Mutating a nanobody against a Bacillaceae DUF2487 protein

The target is a DUF2487 domain-containing protein from Bacillaceae, possibly a single domain of it: MKWTSKDISQYVQAKEYIDTVIIPLMPISFGDNIKTIASHGEYINILSYELERQFKGRVILLPPFSYIESDQAENKVAQLNNLSLHIKENNIKHVFLMTSDSSWSQKEQHLEGKLIWLPAIPLEDMEDKYKQKIIQDQMNQLLPMFIQKWQD

The starting nanobody, numbered sequentially rather than by an antibody scheme: QVQLQESGGGLEQPGGSLRLSCATSGVDFDDYAIGWYRQAPGKQRELVATFINAISIKYADFVEGRFTISRDNAKNTVYLQMNGLRPEDTAVYYCHALKFSDDSTEPYHYWGQGTQVTVSS

In silico complex, binder last:
């Protein structure tokens, strides 16, 4: 499910099935690294959409959590935790935080969700069939991580 | 078009075992949550166990590891293996399928006729 009026109307009628929220972490930079940062964000967004598609019936994919890439870690963690705690207080058991930004890994212990870090793969210049192969290979690695957490 | 038919209910003693079966038609196990609900006399239906999607399973807390949901995709059949039965497990057990819609504000729900499980005290 995505954050839309139609999907949320269904969620309200089937809350016992939807126990997981996925939050894509979207870095924003208007500095010299803008193209690299945008490429990393696009990659996470694509993978998050595919995860929602494969886990349809259990997960809500939120709109991306946008942050200034160079912001202080304490500011980013506090803002993200406010959102994650709100979600957990409303009967969501699992919050997954999707990122290719390694700066989150240093603060993983302080996060109110499960951090999933993936090294970015630049997809923008690839043919569609190679993009689909990379996405499928990443799904094969990610799916067991989610299944393992749901078994806890 | 969706059809769900339960079988395998009956009378059992405390600590005994039963295996429930749900024969399905018109259900794509990749697109449907499919599993089991129960309803005891005077109580509301409650989730027992379900496949949420092709690969994830949810159990109600009261199951406490005693029940196992499984499926045979070739036979289009979902099973509930019930071990360590207790008198409080006495209920009508329903096979249930749910599909989230792309074009509606309501999910689609489908129910079997139910099969009685009775655990004598």
């Amino acid at each position: 499910m995505k954050w839309t009026s139609k999907d949320i109307s269904q969620y309200v009628q089937a809350k016992e099935y939807i126990d997981t929220v996925i939050i894509p972490l979207m870095p924003i930079s208007f500095g010299d690294n803008i193209k690299t940062i945008a490429s990393h964000g696009e990659y996470i967004n694509i993978l998050s959409y595919e995860l929602e598609r494969q886990f349809k019936g259990r997960v809500i994919l939120l709109p991306p959590f946008s942050y200034i890439e160079s912001d202080q870690a304490e500011n980013k963690v506090a803002q993200l935790n406010n959102l994650s705690l709100h979600i957990k207080e409303n009967n969501i058991k699992h919050v997954f935080l999707m990122t290719s930004d390694s700066s989150w890994s240093q603060k993983e212990q302080h996060l109110e969700g499960k951090l999933i870090w993936l090294p970015a793969i630049p997809l923008e210049d690839m043919e569609d069939k190679y993009k689909q192969k990379i996405i499928q290979d990443q799904m094969n690695q990610l799916l067991p991580m989610f299944i393992q957490k749901w078994q806890d | 078009q969706v059809q769900l038919q339960e079988s395998g209910g009956g009378l059992e003693q405390p600590g005994g075992s039963l295996r429930l079966s749900c024969a399905t038609s018109g259900v794509d196990f990749d697109d449907y949550a499919i599993g089991w609900y129960r309803q005891a006399p005077g109580k509301q239906r409650e989730l027992v166990a379900t496949f949420i999607n092709a690969i994830s399973i949810k159990y109600a807390d009261f199951v406490e590891g005693r029940f196992t949901i499984s499926r045979d995709n070739a036979k289009n059949t979902v099973y509930l293996q019930m071990n360590g039965l207790r008198p409080e497990d006495t209920a009508v057990y329903y096979c249930h399928a749910l599909k989230f819609s792309d074009d509606s504000t309501e999910p689609y729900h489908y129910w079997g006729q139910g099969t009685q499980v009775t655990v004598s005290s």

Every structure and every effect on binding described here is a computational prediction, not a measurement.

What does T105S do in the binder's CDR3?

Result: The mutation is predicted to be neutral, and the starting design remains the baseline. Threonine rests against target K6 and S9, and its backbone hydrogen-bonds with Q10 and Q13. Serine loses the packing and trades the Q10 bond for one to S9, while binder D103 gains a backbone bond to target K6. The gains and losses appear to cancel.

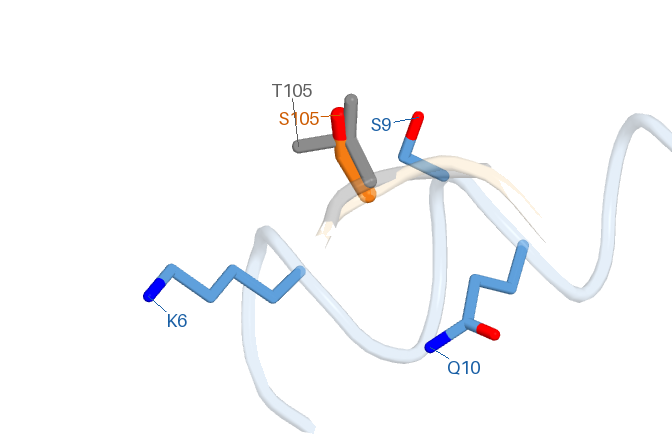
T105S near target K6, S9 and Q10, with the old side chain gray, the new one orange and target residues blue. The close-ups each come from a single predicted structure, whose polar contacts are dashed; the description keeps to bonds found in a majority of the models.

How does the binder fare with S56D/F100M/S104D?

Result: Predicted affinity falls sharply, and the baseline stands. In CDR2, D56 exchanges serine's contact with target W150 for a salt bridge to R58. In CDR3, the F100 ring had nestled among target M1, Q10, A14, I18 and G57, whereas methionine packs only against G57 and makes a backbone bond to Q10. D104 loses serine's backbone bond to target Q10, and binder T105 loses much of its hold. Removing the ring is a plausible cause, but the mutations cannot be judged separately.

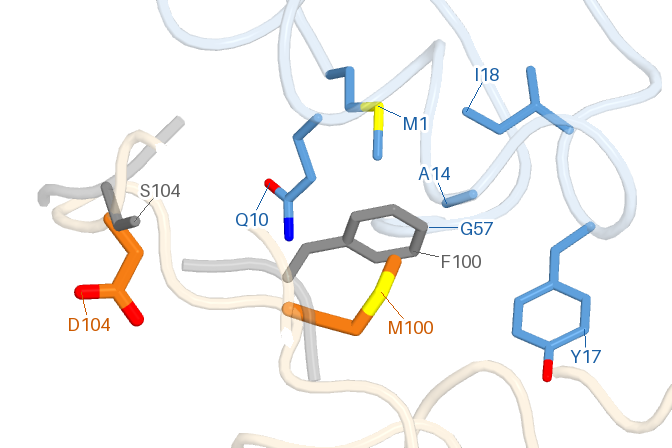
F100M and S104D with target M1, Q10, A14, Y17, I18 and G57.

What happens with S101D in CDR3?

Result: Predicted affinity holds steady, so the baseline is unchanged. Serine and aspartate both bond to target Q10 through their backbone, which probably explains why the added charge matters little.

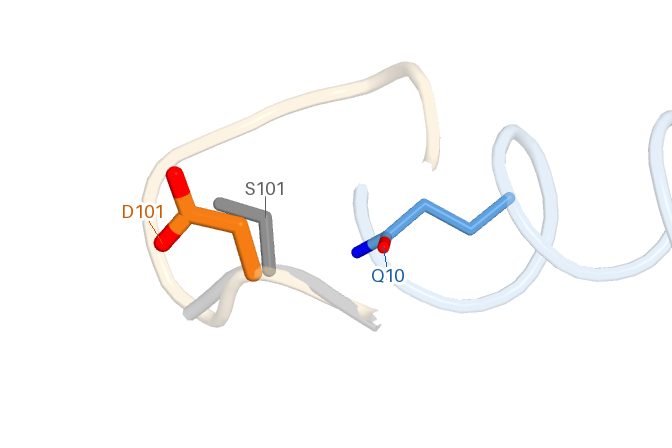
S101D beside target Q10.

What is the effect of Y32H in CDR1?

Result: This mutation is predicted to be neutral and is not kept. Neither tyrosine nor histidine makes a lasting contact with the target, so the interface has little to gain or lose.

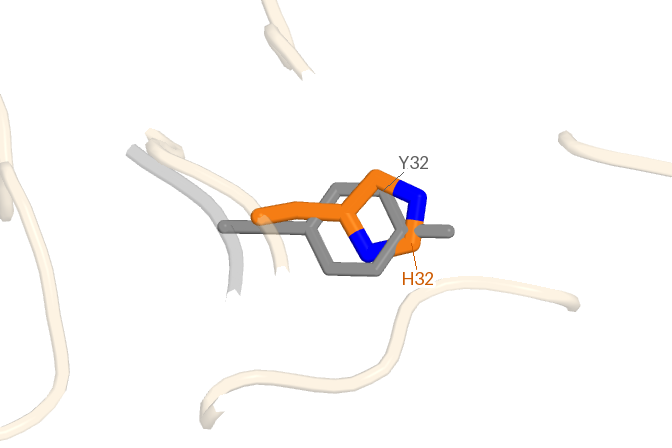
Y32H, with no target residue close enough to be drawn.

What follows from H109R in CDR3?

Result: Predicted affinity rises, and this design becomes the baseline. Histidine had no stable contact with the target. Arginine, longer and reliably positive, forms a salt bridge with target E16 and a hydrogen bond to the backbone of Q13. Binder L47 also comes to rest against target E16, and binder K58 pairs with target D19. The gain likely comes from matching positive charge to this acidic part of the surface.

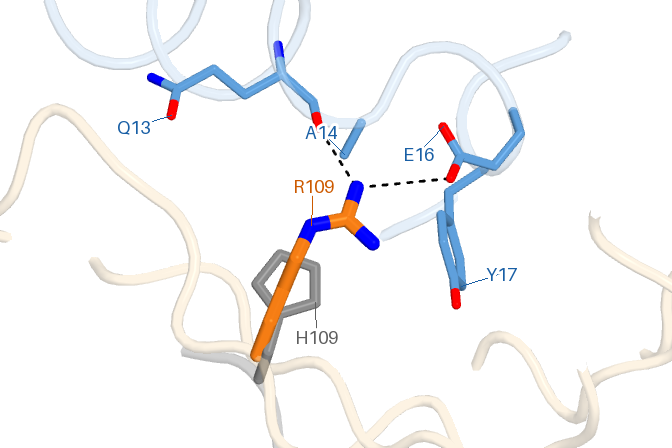
H109R with target Q13, A14, E16 and Y17.

What does L98K/S101Y/P107L do to CDR3?

Result: The combination is predicted to be deleterious, and the H109R baseline stays. K98 still lies against target Y17, Y101 keeps the backbone bond to Q10, and L107 adds A14 to proline's contacts with Q10 and Q13. However, binder T105 loses its backbone bond with target Q10, and binder E106 no longer touches target Q13. A shifted loop or the charge beside the Y17 ring could be responsible, but no single mutation can be blamed.

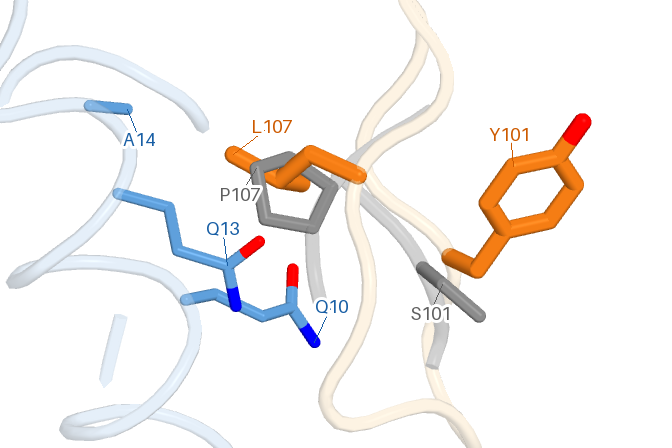
P107L and S101Y near target Q10, Q13 and A14.

How does F100S in CDR3 affect the interface?

Result: Predicted affinity drops steeply, and the mutation is discarded. Phenylalanine fills the space among target M1, Q10, A14, Y17, I18 and G57, while serine only grazes Q10. Binder T105 and E106 also lose contacts with target Q13. The ring seems both to bury a largely nonpolar patch and to hold the loop in place.

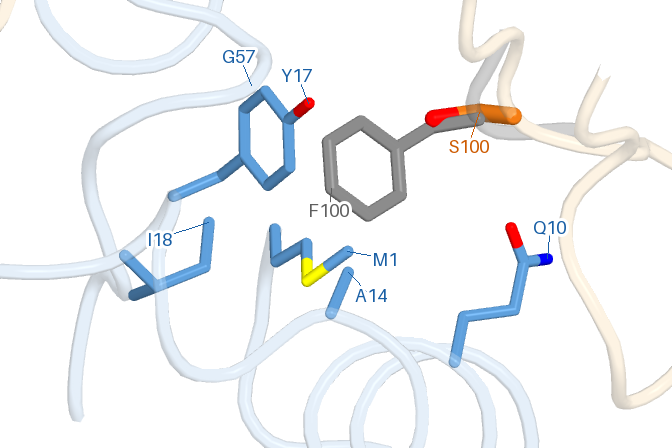
F100S with target M1, Q10, A14, Y17, I18 and G57.

What comes of T50I in CDR2?

Result: Predicted affinity falls, so threonine stays. Both side chains sit against target Y17, and the listed change in contacts is only that binder L47 leaves target E16. Isoleucine replaces a hydroxyl with a bulkier hydrocarbon branch and may crowd the site, though the contacts do not settle this.

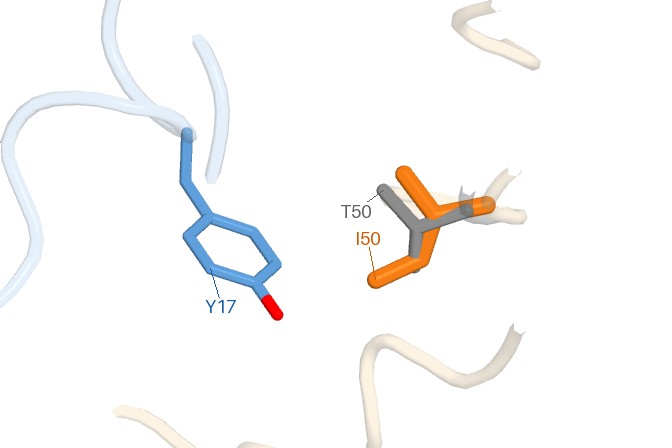
T50I beside target Y17.

How does the design respond to L98M in CDR3?

Result: The change is predicted to be neutral, leaving the baseline as it is. Methionine, nonpolar and close to leucine in size, covers target Y17 as leucine does. The salt bridge from binder K58 to target D19 and the contact of binder E106 with target Q13 disappear, at no evident cost.

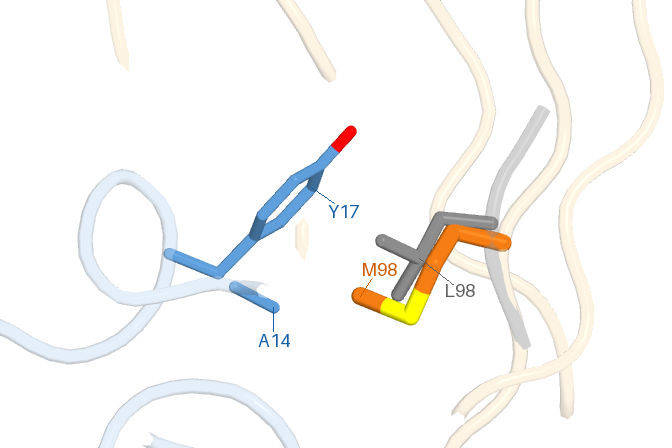
L98M near target A14 and Y17.

What does S101N do in CDR3?

Result: Predicted affinity is essentially unchanged, and serine is retained. Asparagine keeps the backbone bond to target Q10, although binder E106 slips away from target Q13. As with aspartate, the position seems to work through its main chain.

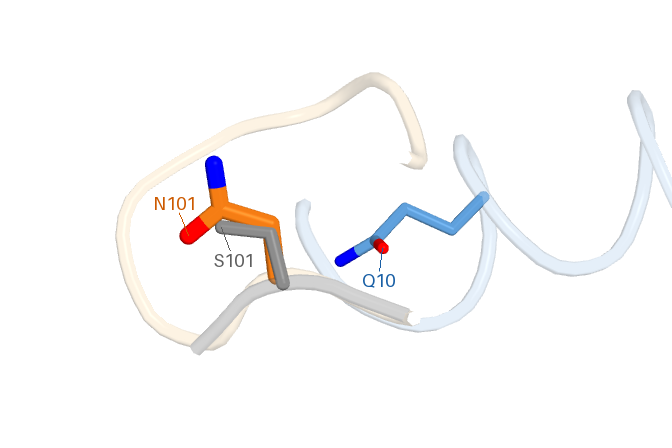
S101N beside target Q10.

What happens when CDR3 carries D102Y/P107E/R109K?

Result: Predicted affinity falls sharply, and the baseline holds. Beforehand, D102 forms a salt bridge with target K56, P107 packs against Q10 and Q13, and R109 engages Q13 and E16. The variant cannot be placed on the target with confidence, so its contacts are unknown. Tyrosine cannot keep the salt bridge, and glutamate puts charge at a packing position, but neither is shown to be the cause.

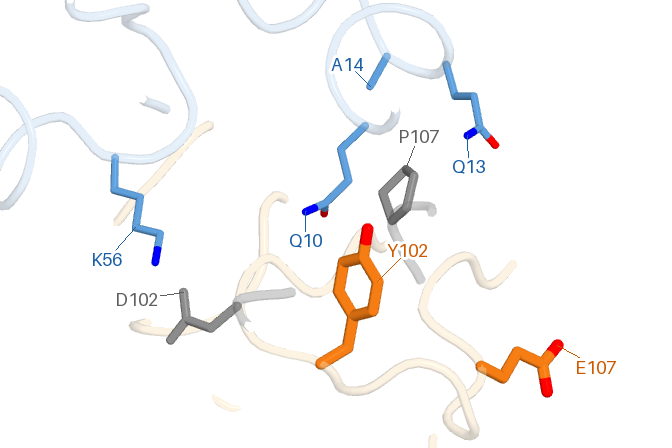
D102Y and P107E laid onto the earlier design's pose, with target Q10, Q13, A14 and K56.

What is the effect of T50H in CDR2?

Result: The mutation is predicted to be deleterious and is dropped. Histidine keeps threonine's packing against target Y17 and adds a hydrogen bond to it, but binder K58 loses its salt bridge with target D19. That bridge also vanished in the neutral L98M design, so it is a weak explanation. Since isoleucine and histidine are both larger than threonine, limited room is the simpler inference.

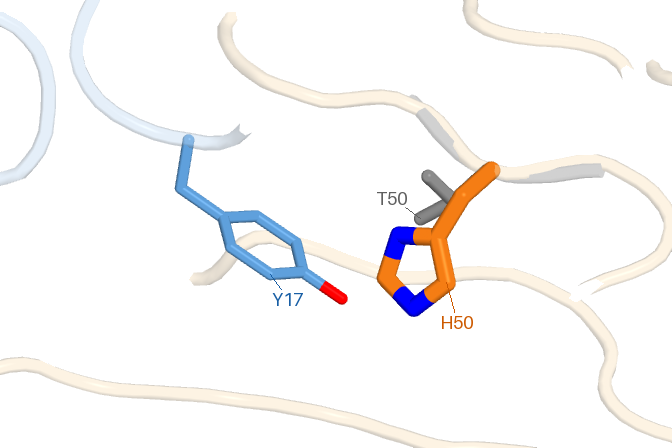
T50H beside target Y17, with the old binder laid onto the new pose.

How does the binder fare with P107V in CDR3?

Result: The mutation is predicted to be beneficial and joins H109R in the baseline. Valine preserves proline's packing against target Q10 and Q13 and adds a backbone hydrogen bond to Q13. Unlike proline, it has a backbone NH to donate, which may account for the gain. The neighbors adjust: binder E106 trades its contact with target Q13 for a backbone bond to Q10, binder T105 loses its bond to Q10, and binder L47 leaves target E16.

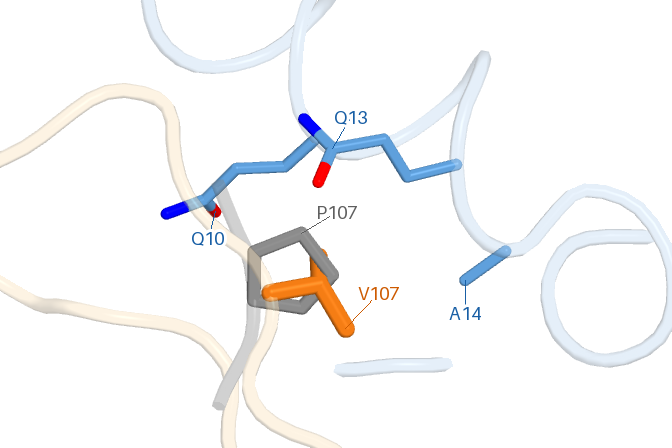
P107V with target Q10, Q13 and A14.

What follows from I52V/F100Y/T105R?

Result: Predicted affinity rises, and all three mutations enter the baseline. In CDR2, V52 keeps isoleucine's contacts with target G57 and R58 and adds Y17, while neighboring binder N53 gains a bond to the backbone of target F55. In CDR3, Y100 retains the ring's packing and adds a hydrogen bond to the backbone of target G57. R105 lies along target K6 and S9 as threonine did, but also reaches S5 and hydrogen-bonds to both serines. Adding polar bonds without giving up packing probably helps, though each mutation's share is unknown.

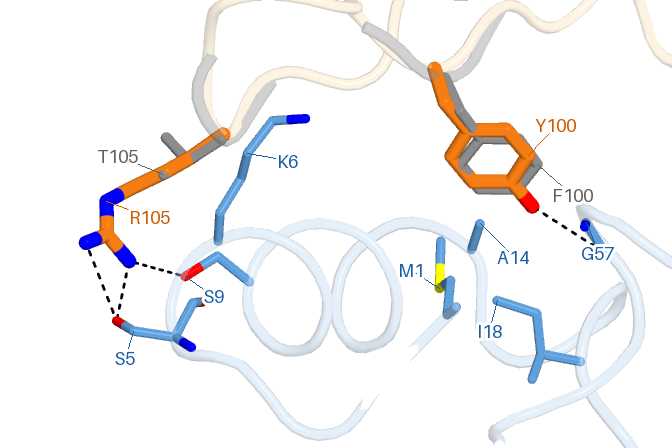
F100Y and T105R with target M1, S5, K6, S9, A14, I18 and G57.

What does L98W do in CDR3?

Result: Predicted affinity drops a long way, so leucine stays. Tryptophan still covers target Y17 and extends to A14, but binder Y100 loses A14 and moves against target K56. Binder R105 now bonds to target S9 through its backbone instead of its side chain, and binder E106 loses its bond to target Q10. The large indole seems to compete with Y100 for space, a problem that the slimmer methionine would avoid.

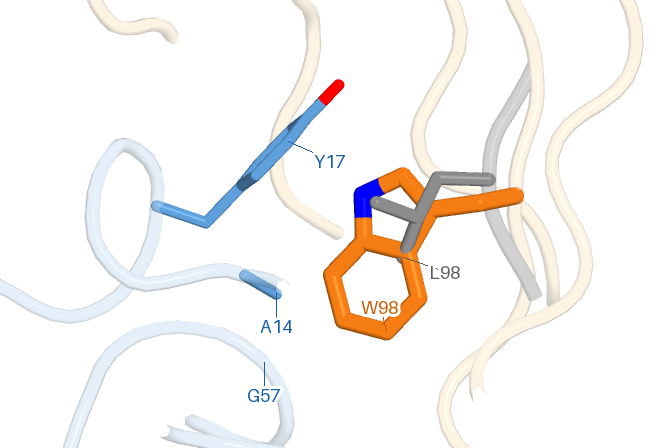
L98W near target A14, Y17 and G57.

What happens with V107P in the current CDR3?

Result: The reversion is predicted to be strongly deleterious, and valine is kept. Proline still packs against target Q10 and Q13 but loses the backbone bond to Q13. In CDR2, binder N53 loses its bond to target F55, and binder I55 lets go of target Q54 and I147. Contacts regained by binder L47, R105 and E106 evidently do not compensate. This supports the value of a free backbone NH at position 107.

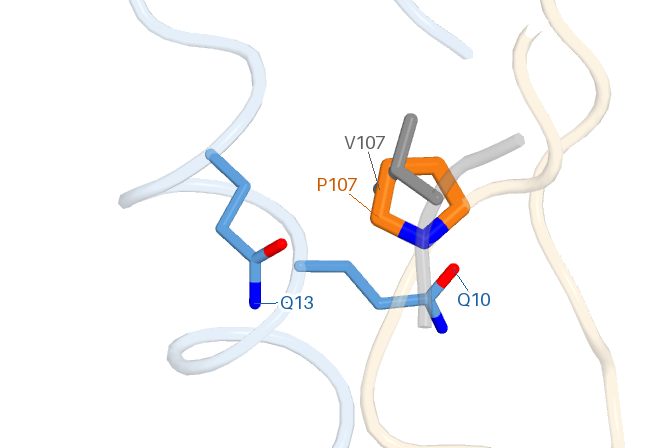
V107P beside target Q10 and Q13.

How does V107Y in CDR3 affect the interface?

Result: Predicted affinity falls steeply, and the baseline is unchanged. Tyrosine abandons valine's packing and backbone bond with target Q13 and lies against M1, Q10 and A14 instead. Binder Y100 loses target M1 and Q10, suggesting that the rings compete for the same patch. Binder N53 also loses its bond to target F55, and a salt bridge from binder D102 to target K56 does not rescue the design.

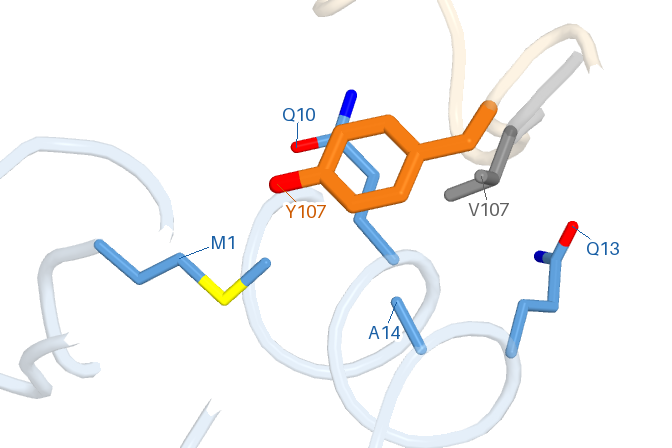
V107Y with target M1, Q10, Q13 and A14.

What comes of L98D/Y100F/R109K in CDR3?

Result: Together these are predicted to be strongly deleterious, and none is kept. D98 still touches target Y17 and hydrogen-bonds to it, but brings a negative charge close to target E16. F100 loses the bond to the backbone of target G57 and its packing with Q10 and I18, while picking up Y17. K109 keeps the bond to target Q13 but lacks arginine's salt bridge with E16. Binder D102 again pairs with target K56. Poorer charge matching around E16 is a likely contributor, though this design does not isolate it.

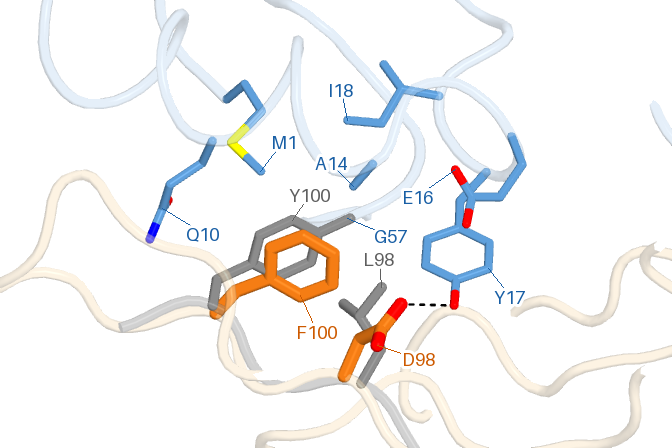
Y100F and L98D with target M1, Q10, A14, E16, Y17, I18 and G57.

Which design is best overall?

The best design carries I52V/F100Y/T105R/P107V/H109R. Its predicted affinity is far above that of the starting nanobody, and its interface is modelled with confidence.

Its sequence is: QVQLQESGGGLEQPGGSLRLSCATSGVDFDDYAIGWYRQAPGKQRELVATFVNAISIKYADFVEGRFTISRDNAKNTVYLQMNGLRPEDTAVYYCHALKYSDDSREVYRYWGQGTQVTVSS

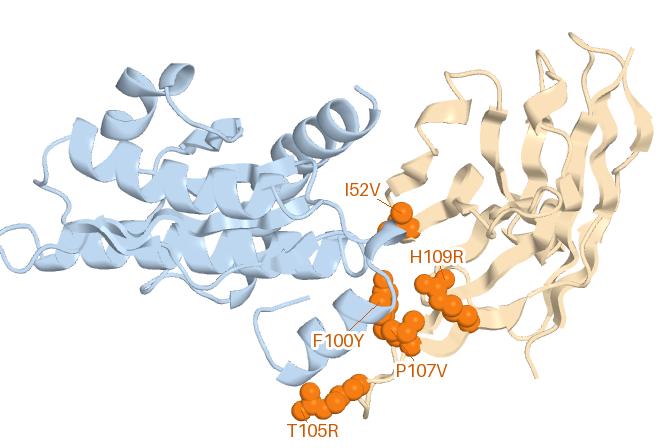
The final complex, with the target pale blue, the binder pale orange and the side chains that differ from the start shown as orange spheres.

What does this target want from a binder?

The predictions favor a close fit around target Y17, which is surrounded by binder A33, Y37, T50, V52, H96 and L98. Position 50 does best with the small threonine, and position 98 with a medium nonpolar side chain such as leucine or methionine. They also favor an aromatic ring at binder position 100, set among target M1, Q10, A14, I18 and G57. Tyrosine there can also bond to the G57 backbone.

Along the target's helical surface, the favored choices are a compact valine at binder position 107, with its backbone free to bond to Q13, and arginine at 109 to pair with E16. Binder R105 reaches target S5 and S9, although its benefit is predicted only together with V52 and Y100. CDR2 completes the interface, with binder N53, I55 and S56 meeting target F55, I147 and W150. Binder positions 32 and 101 tolerate the single substitutions tried.

The predictions argue against removing the ring at 100, enlarging 50, using proline at 107, or crowding Y100 with another ring at 98 or 107. Charged residues at 98 and lysine at 109 look unfavorable too, but were tried only in combinations. A new hydrogen bond or salt bridge does not by itself raise predicted affinity, and the favored designs add such bonds while keeping the central packing intact.